User: The target is a bacterial RimI-like enzyme, annotated as a ribosomal protein S18 acetylase: MALTIEGLSRHNLEDIGRVDGTFVVDAELVLSFEAGSFRQRTIPVDAYTKRYRDADLEELSEYLDTPDHAGFIAYLDDRVAGRLLVRENWNRFALIENIEVDAHCRRRGVGRALMKQAISWAAARRLPGVMLETQSNNVAACRLYESCGFVLGGFDRLLYTGEDPQTTETALFWYLQIGPDASA

The starting design is a 68-residue minibinder: DDFPVDSELLLWGWFFRFTDPDGNEVNVYKFIYRDPDDPSILHYRIEVYIYYPDGSVRVYRKTKAFRV

Here is the predicted structure of the unmutated complex.
Amino acid sequence: MALTIEGLSRHNLEDIGRVDGTFVVDAELVLSFEAGSFRQRTIPVDAYTKRYRDADLEELSEYLDTPDHAGFIAYLDDRVAGRLLVRENWNRFALIENIEVDAHCRRRGVGRALMKQAISWAAARRLPGVMLETQSNNVAACRLYESCGFVLGGFDRLLYTGEDPQTTETALFWYLQIGPDASA
Amino acid sequence: DDFPVDSELLLWGWFFRFTDPDGNEVNVYKFIYRDPDDPSILHYRIEVYIYYPDGSVRVYRKTKAFRV
Repeated sequence: MALTIEGLSRHNLEDIGRVDGTFVVDAELVLSFEAGSFRQRTIPVDAYTKRYRDADLEELSEYLDTPDHAGFIAYLDDRVAGRLLVRENWNRFALIENIEVDAHCRRRGVGRALMKQAISWAAARRLPGVMLETQSNNVAACRLYESCGFVLGGFDRLLYTGEDPQTTETALFWYLQIGPDASA
Repeated sequence: DDFPVDSELLLWGWFFRFTDPDGNEVNVYKFIYRDPDDPSILHYRIEVYIYYPDGSVRVYRKTKAFRV
């Protein structure tokens, strides 16, 4: 099994659209404050599938042409296996805008490799760390982030209510700080 | 003493951790929750936990209520 990651370029641009990012939601992460900490628990929910919106060509052009943006495509045995879009955010953290692993390529280290790519990109730019926003119903992604050393730095139950007043999804903000070395 | 907040009341929060100059771990929690009895009232709460090497903990709390 050969896992490789390439930088996004006009040569491989169409491959970024070949990732099937559909995933199953069957649990929800809930928070409570108790005994001096925020506690995370998962609760089961009736299963359904979810898929994030794909970036259009105009959005993708920024990841080709703008120095503080970068795209990456993962390949597993020469097949498109995942994608990553990352950029410098206003707060100087590297923001992961999109990280997805193809539905047929899961549990083979692709997600972790893309996370490490984002961390390496941020370190090369001397950024203070990496951040991202996900939703409370993407429990698998939250576990991936934790396994890579990310910690939950905040939440917002109101963020999605402007577009869907009935939503139960909570925004979760995950952070990894990069010290003088990655172990700091 | 401890005042737990159930998940359904939590609206927003931000937390960070650092080591102070004396080497103690400090956890800071800032969060907003809805009053359990009056939904027109929100609480902004700050809790700071300082963990000492001997296992003891110092806690600072502040809460401010707002009507919306």

How does it sit?

Model: Every structure and outcome here is computed, not measured by experiment. The binder's first strand runs along a target strand, with Leu11, Gly13 and Phe15 making backbone hydrogen bonds to target Arg157, Phe155 and Gly153. In the preceding loop, binder Val5 pairs with the backbone of target Phe33, and Leu10 nestles against target Leu31, Ser32, Phe38 and Phe155. Binder Tyr29 and Phe31 cover target Phe33 and Phe38. This design is the initial baseline.

User: Is predicted binding preserved with Trp12 to Tyr and Tyr49 to Pro?

Model: No, it's greatly reduced, and no reliable pose emerges. Binder Trp12 lies against target Asp156 in the baseline, and Tyr49 against target Gly36. Proline lacks a backbone NH and may disrupt the binder's third strand, though the trial doesn't separate the two changes.

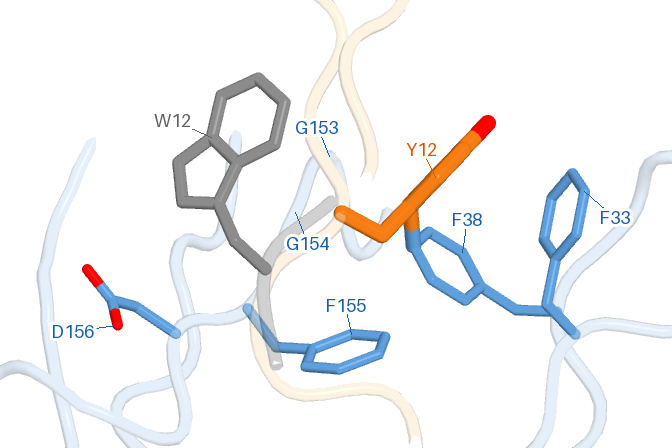
Trp12 to Tyr near target Phe155 and Asp156, with the old side chain gray, the new one orange and target residues blue. Dashes in these pictures mark polar contacts in a single prediction; the text follows the consensus of the predictions, so the two can differ.

User: Are His43 to Tyr and Tyr49 to Trp predicted to strengthen or weaken binding?

Model: They're predicted to strengthen it, so this becomes the baseline. The larger ring at binder position 49 keeps target Gly36 and reaches Ala35, while binder Pro4 now touches target Glu34. Covering more of that small-residue turn may help. Neither residue at binder position 43 has a lasting target contact, but an indirect effect is possible.

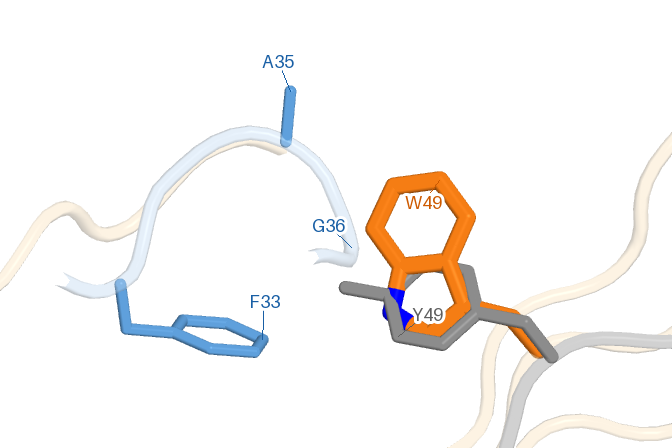
Tyr49 to Trp beside target Phe33, Ala35 and Gly36.

User: Should I expect Ser7 to Tyr with Phe31 to Ile to boost binding?

Model: No, expect a steep decline, with no dependable placement of the binder. In the baseline, Ser7 touches target Val30 and its backbone bonds to target Arg157. Binder Phe31 meets target Phe33 and Phe38, an aromatic cluster that isoleucine may fill poorly. Either change could be responsible.

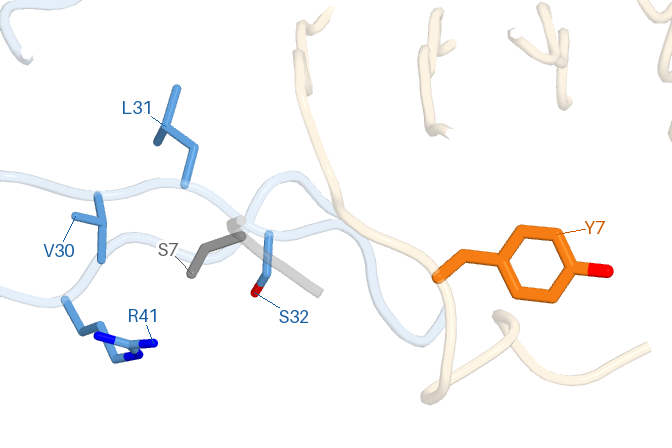
Ser7 to Tyr, laid onto the earlier design's pose, near target Val30, Leu31, Ser32 and Arg41.

User: In what direction, if any, would Ser7 to Gly and Leu9 to Asn move binding?

Model: Downward, in the prediction. Binder Gly7 keeps the bond to target Arg157 and adds a backbone bond to target Leu31, but gives up Val30. Binder Asn9 loses leucine's faint touch on target Arg157. Less packing and a floppier loop may outweigh the extra bond.

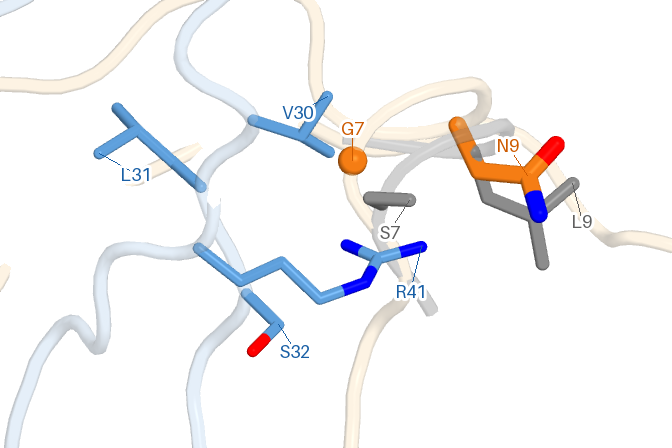
Ser7 to Gly and Leu9 to Asn, with target Val30, Leu31, Ser32 and Arg41.

User: Is predicted binding lower or higher after Pro4 to Arg and Ser7 to Tyr?

Model: Higher, and both carry forward. Binder Arg4 turns a simple contact with target Glu34 into a salt bridge, despite the like charge of target Arg41 nearby. Binder Tyr7 spans the hydrophobic target residues Val30 and Ile43 and adds a backbone bond to target Leu31. Binder Phe3 gains target Phe33, while Asp2 loses a bond to target Ala35. Since Tyr7 is accommodated here, Ile31 looks the likelier culprit in the earlier pairing.

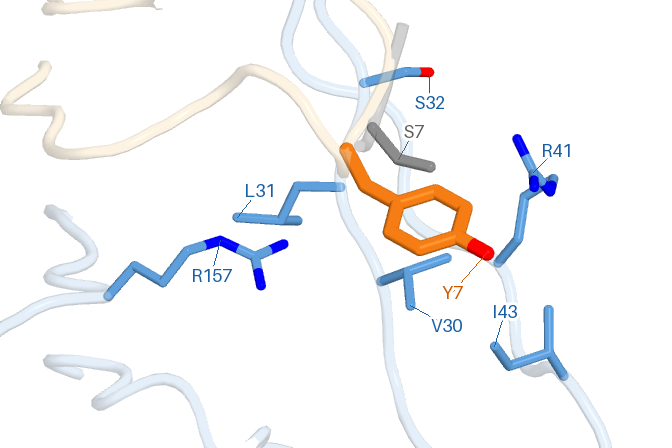
Ser7 to Tyr among target Val30, Leu31, Ile43 and Arg157.

User: Does modelled binding hold up under Val5 to Phe and Leu11 to Ile?

Model: No, it's sharply reduced. Both keep their backbone bonds, and Phe5 adds packing on target Phe33 while Ile11 reaches target Leu158. However, binder Phe3 loses target Phe33 and binder Leu10 loses target Phe38, so the new contacts may come at the cost of more useful ones.

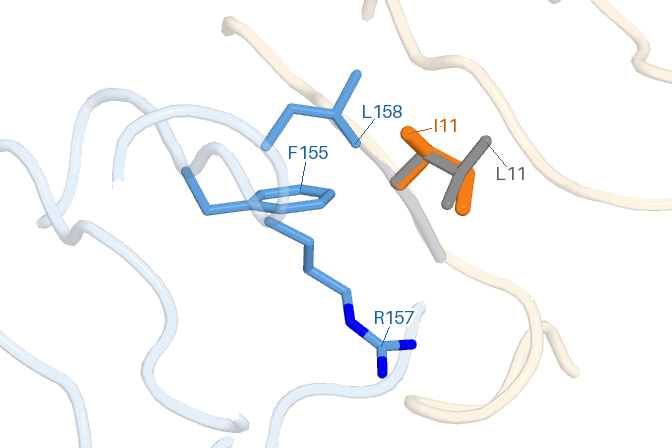
Leu11 to Ile beside target Phe155, Arg157 and Leu158.

User: Would Phe15 to Asn and Trp49 to Arg strengthen or weaken binding?

Model: They're predicted to strengthen it, giving a new baseline. Binder Arg49 gives up target Ala35 but hydrogen-bonds to the backbone of Gly36, whose carbonyl suits a donor side chain. Binder Asn15 keeps target Phe38 and the backbone bond to Gly153, yet sheds the ring's packing on target Leu152 through Phe155. Binder Arg4 no longer sits close to target Arg41, while binder Tyr7 and Tyr29 lose their bonds to target Leu31 and Gly36. With so much lost, the contacts don't fully explain the gain.

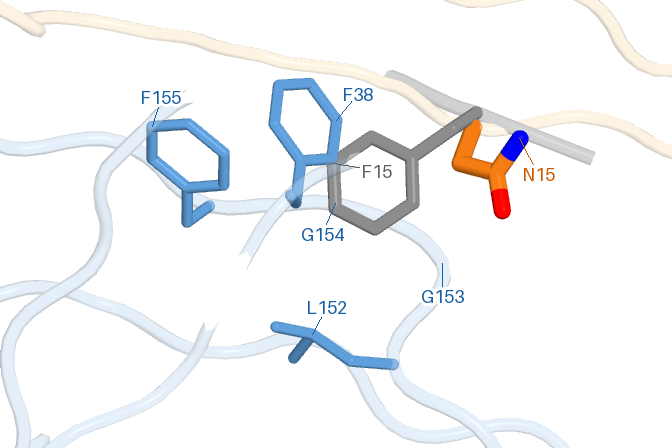
Phe15 to Asn beside target Phe38 and Leu152 through Phe155.

User: Is a boost likely from Leu10 to Thr and Gly13 to Ala?

Model: No, expect a large decline, and the pose becomes uncertain. Threonine is shorter and more polar than binder Leu10, which fills the hollow by target Leu31, Phe38 and Phe155. Binder Gly13 pairs with the backbone of target Phe155, where even a methyl group might crowd the fit.

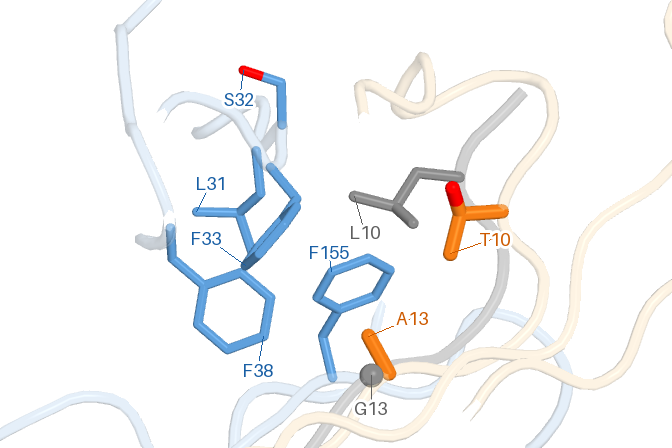
Leu10 to Thr and Gly13 to Ala, with target Leu31, Phe33, Phe38 and Phe155.

User: Which way would Glu8 to Asp and Gly13 to Ser move binding?

Model: Far downward, as modelled. Binder Asp8 loses the backbone bond to target Arg157. Binder Ser13 keeps its strand pairing and now presses on target Phe38 and Phe155, while binder Leu10 loses target Leu31 and Ser32. Binder Tyr7 shifts from target Ile43 to Leu31. A side chain at position 13 may be nudging the loop out of place.

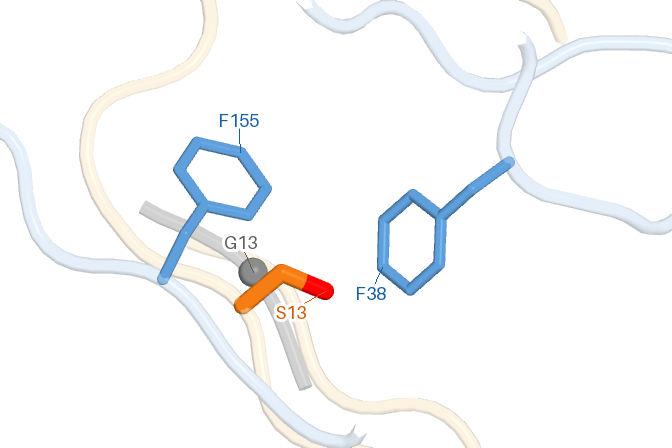
Gly13 to Ser against target Phe38 and Phe155.

User: Is computed binding lower or higher after Phe3 to Glu and Leu10 to Phe?

Model: Much lower. Binder Glu3 only grazes target Phe33, and a carboxylate is a poor partner for that ring. Binder Phe10 keeps leucine's partners and adds target Phe33, but binder Tyr7 leaves target Ile43 and Arg4 is again near target Arg41. The bulkier ring may be reseating the loop.

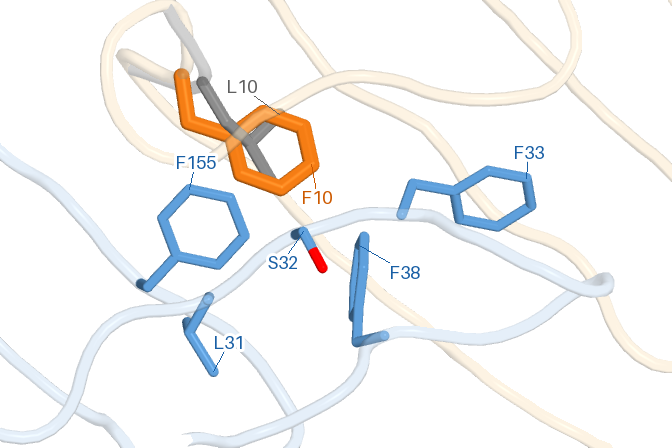
Leu10 to Phe among target Leu31, Ser32, Phe33, Phe38 and Phe155.

User: Is predicted binding preserved with Gly13 to Tyr and Trp14 to Asn?

Model: No, it falls heavily, with no trustworthy pose. Tyrosine probably finds little room where binder Gly13 meets target Phe155. Asparagine also removes the broad ring that binder Trp14 lays over target Gly153, Gly154 and Tyr175, where the glycines leave the backbone exposed.

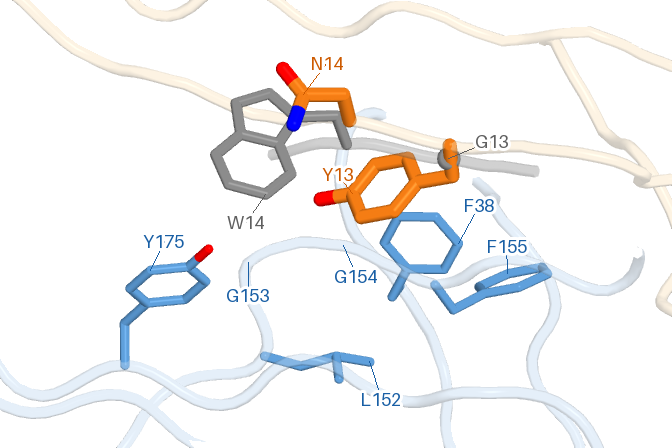
Gly13 to Tyr and Trp14 to Asn, with target Phe38, Gly153, Gly154, Phe155 and Tyr175.

User: Do Arg4 to Lys and Leu10 to Phe strengthen or weaken predicted binding?

Model: They weaken it. Binder Lys4 still touches target Glu34, but the salt bridge is gone, perhaps because arginine's longer, forked tip reaches the carboxylate better. Binder Phe10 again adds target Phe33 without the design coming out ahead, though its own effect isn't isolated.

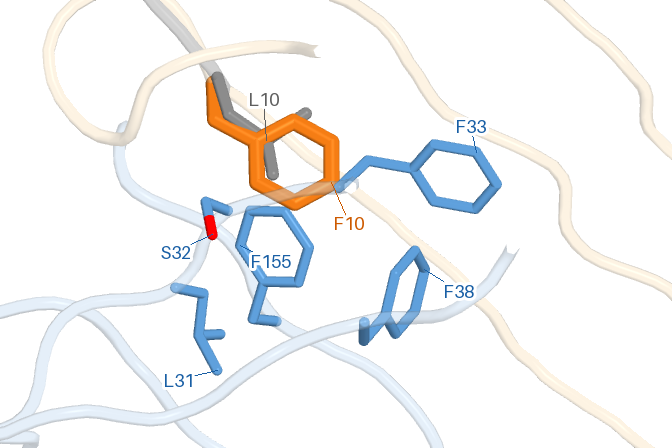
Leu10 to Phe, with target Leu31, Phe33, Phe38 and Phe155.

User: Should I expect a boost from Glu8 to Trp and Phe31 to Val?

Model: No, expect a marked decline. Binder Trp8 keeps the backbone bond to target Arg157. Binder Val31 touches target Phe33 but no longer reaches Phe38, and binder Tyr7 loses target Ile43. As with isoleucine, a smaller branched side chain seems unable to replace the ring.

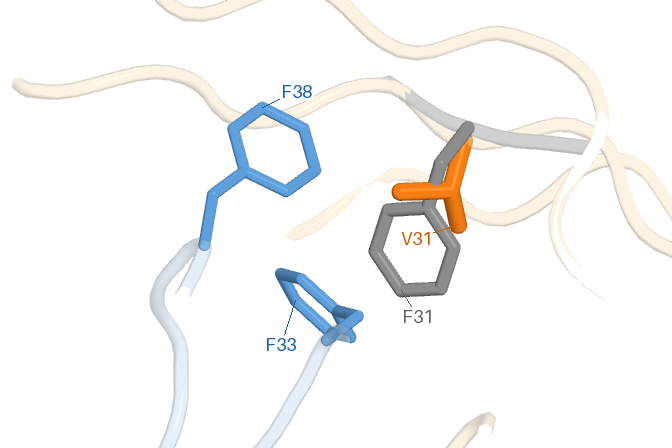
Phe31 to Val beside target Phe33 and Phe38.

User: Where would Tyr7 to Gly and Phe31 to Tyr take binding?

Model: Steeply downward in the prediction, leaving the pose unresolved. Glycine strips away binder Tyr7's cover of target Val30 and Ile43. Binder Tyr31 may put a hydroxyl into the greasy patch at target Phe33 and Phe38. An earlier Gly7 variant holds its pose, which casts some suspicion on that hydroxyl.

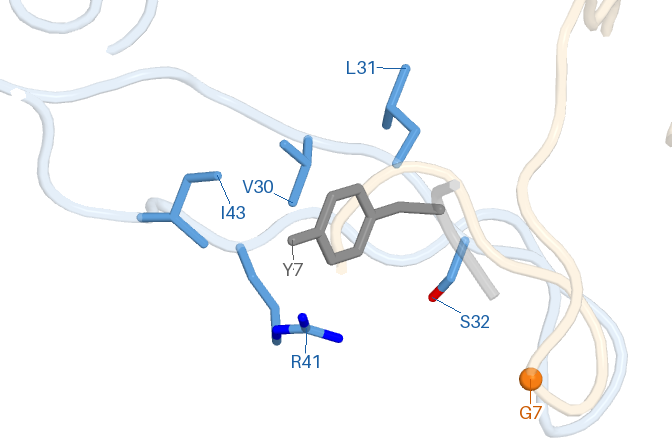
Tyr7 to Gly, laid onto the earlier design's pose, near target Val30, Leu31 and Ile43.

User: Is predicted binding lower or higher after Leu10 to Ala and Glu47 to Gln?

Model: Far lower. Binder Ala10 retains only target Phe155, probably leaving a gap by Leu31, Ser32 and Phe38. Binder Gln47 merely brushes target Phe33, which glutamate rests against. Binder Tyr7 trades target Ile43 for contacts with Leu31, Arg157 and Thr170, which suggests the loop rearranges.

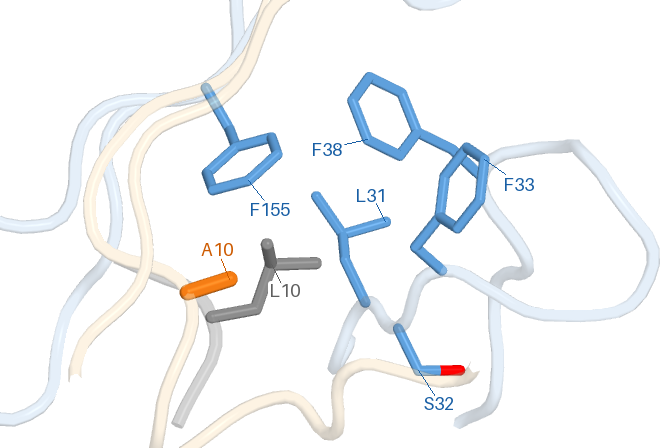
Leu10 to Ala among target Leu31, Ser32, Phe38 and Phe155.

User: Does computed binding survive the reversions Arg4 to Pro and Asn15 to Phe?

Model: No, it's greatly reduced. Binder Pro4 loses target Glu34 and the salt bridge. Binder Phe15 regains packing on target Leu152, Gly153 and Phe155, but binder Trp14 comes off target Gly153 and Gly154, and binder Phe3 off target Phe33. The neighboring rings at 14 and 15 may compete, though the lost salt bridge could matter as much.

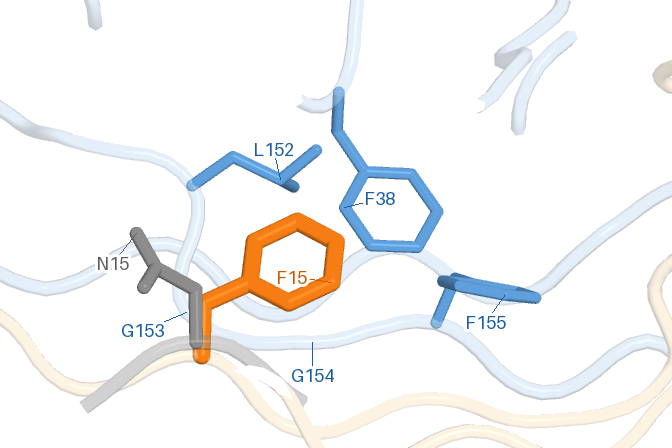
Asn15 to Phe beside target Phe38 and Leu152 through Phe155.

User: Are Arg4 to Gly and Leu10 to Pro predicted to strengthen or weaken binding?

Model: They're predicted to weaken it severely, and no convincing pose remains. Binder Gly4 cannot form the salt bridge to target Glu34. Binder Pro10 constrains the loop and probably lacks leucine's reach toward target Leu31, Phe38 and Phe155.

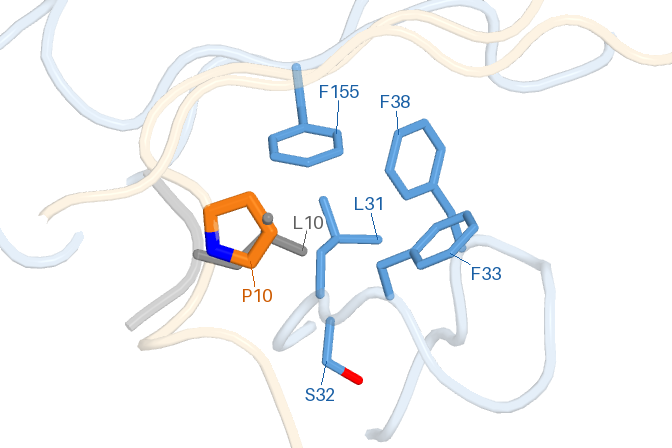
Leu10 to Pro among target Leu31, Ser32, Phe33, Phe38 and Phe155.

User: Which design comes out best overall?

Model: The one carrying Pro4 to Arg, Ser7 to Tyr, Phe15 to Asn, His43 to Tyr and Tyr49 to Arg, by way of Trp. Its predicted binding is far better than the start's, and its interface is modelled with confidence: DDFRVDYELLLWGWNFRFTDPDGNEVNVYKFIYRDPDDPSILYYRIEVRIYYPDGSVRVYRKTKAFRV

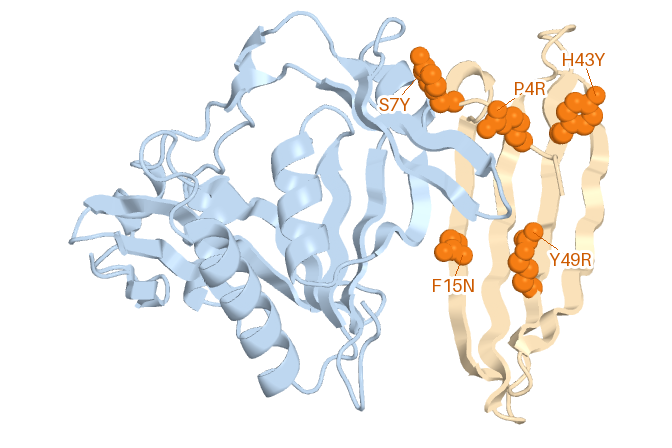
The final complex, with the target pale blue, the binder pale orange and side chains that differ from the start as orange spheres.

User: What does this target want from a binder?

Model: The predictions favor backbone pairing from binder positions 11, 13 and 15 to target Arg157, Phe155 and Gly153, and from position 5 to target Phe33. They favor glycine at 13 and a broad ring at 14 over the target's glycines. Around target Phe33, Phe38 and Phe155, they favor a fitted hydrophobic cover from binder Phe3, Leu10, Tyr29 and Phe31.

At the edges, the preferred binder residues are arginine at 4 for target Glu34, tyrosine at 7 for target Val30 and Ile43, and a donor such as arginine at 49 for target Gly36, alongside a small polar residue at 15.

They argue against any side chain at binder position 13, resizing Leu10, replacing Phe31, or putting proline in the third strand. Extra contacts that displace existing ones also fare poorly. Because every trial pairs two changes, each single-position preference remains an inference.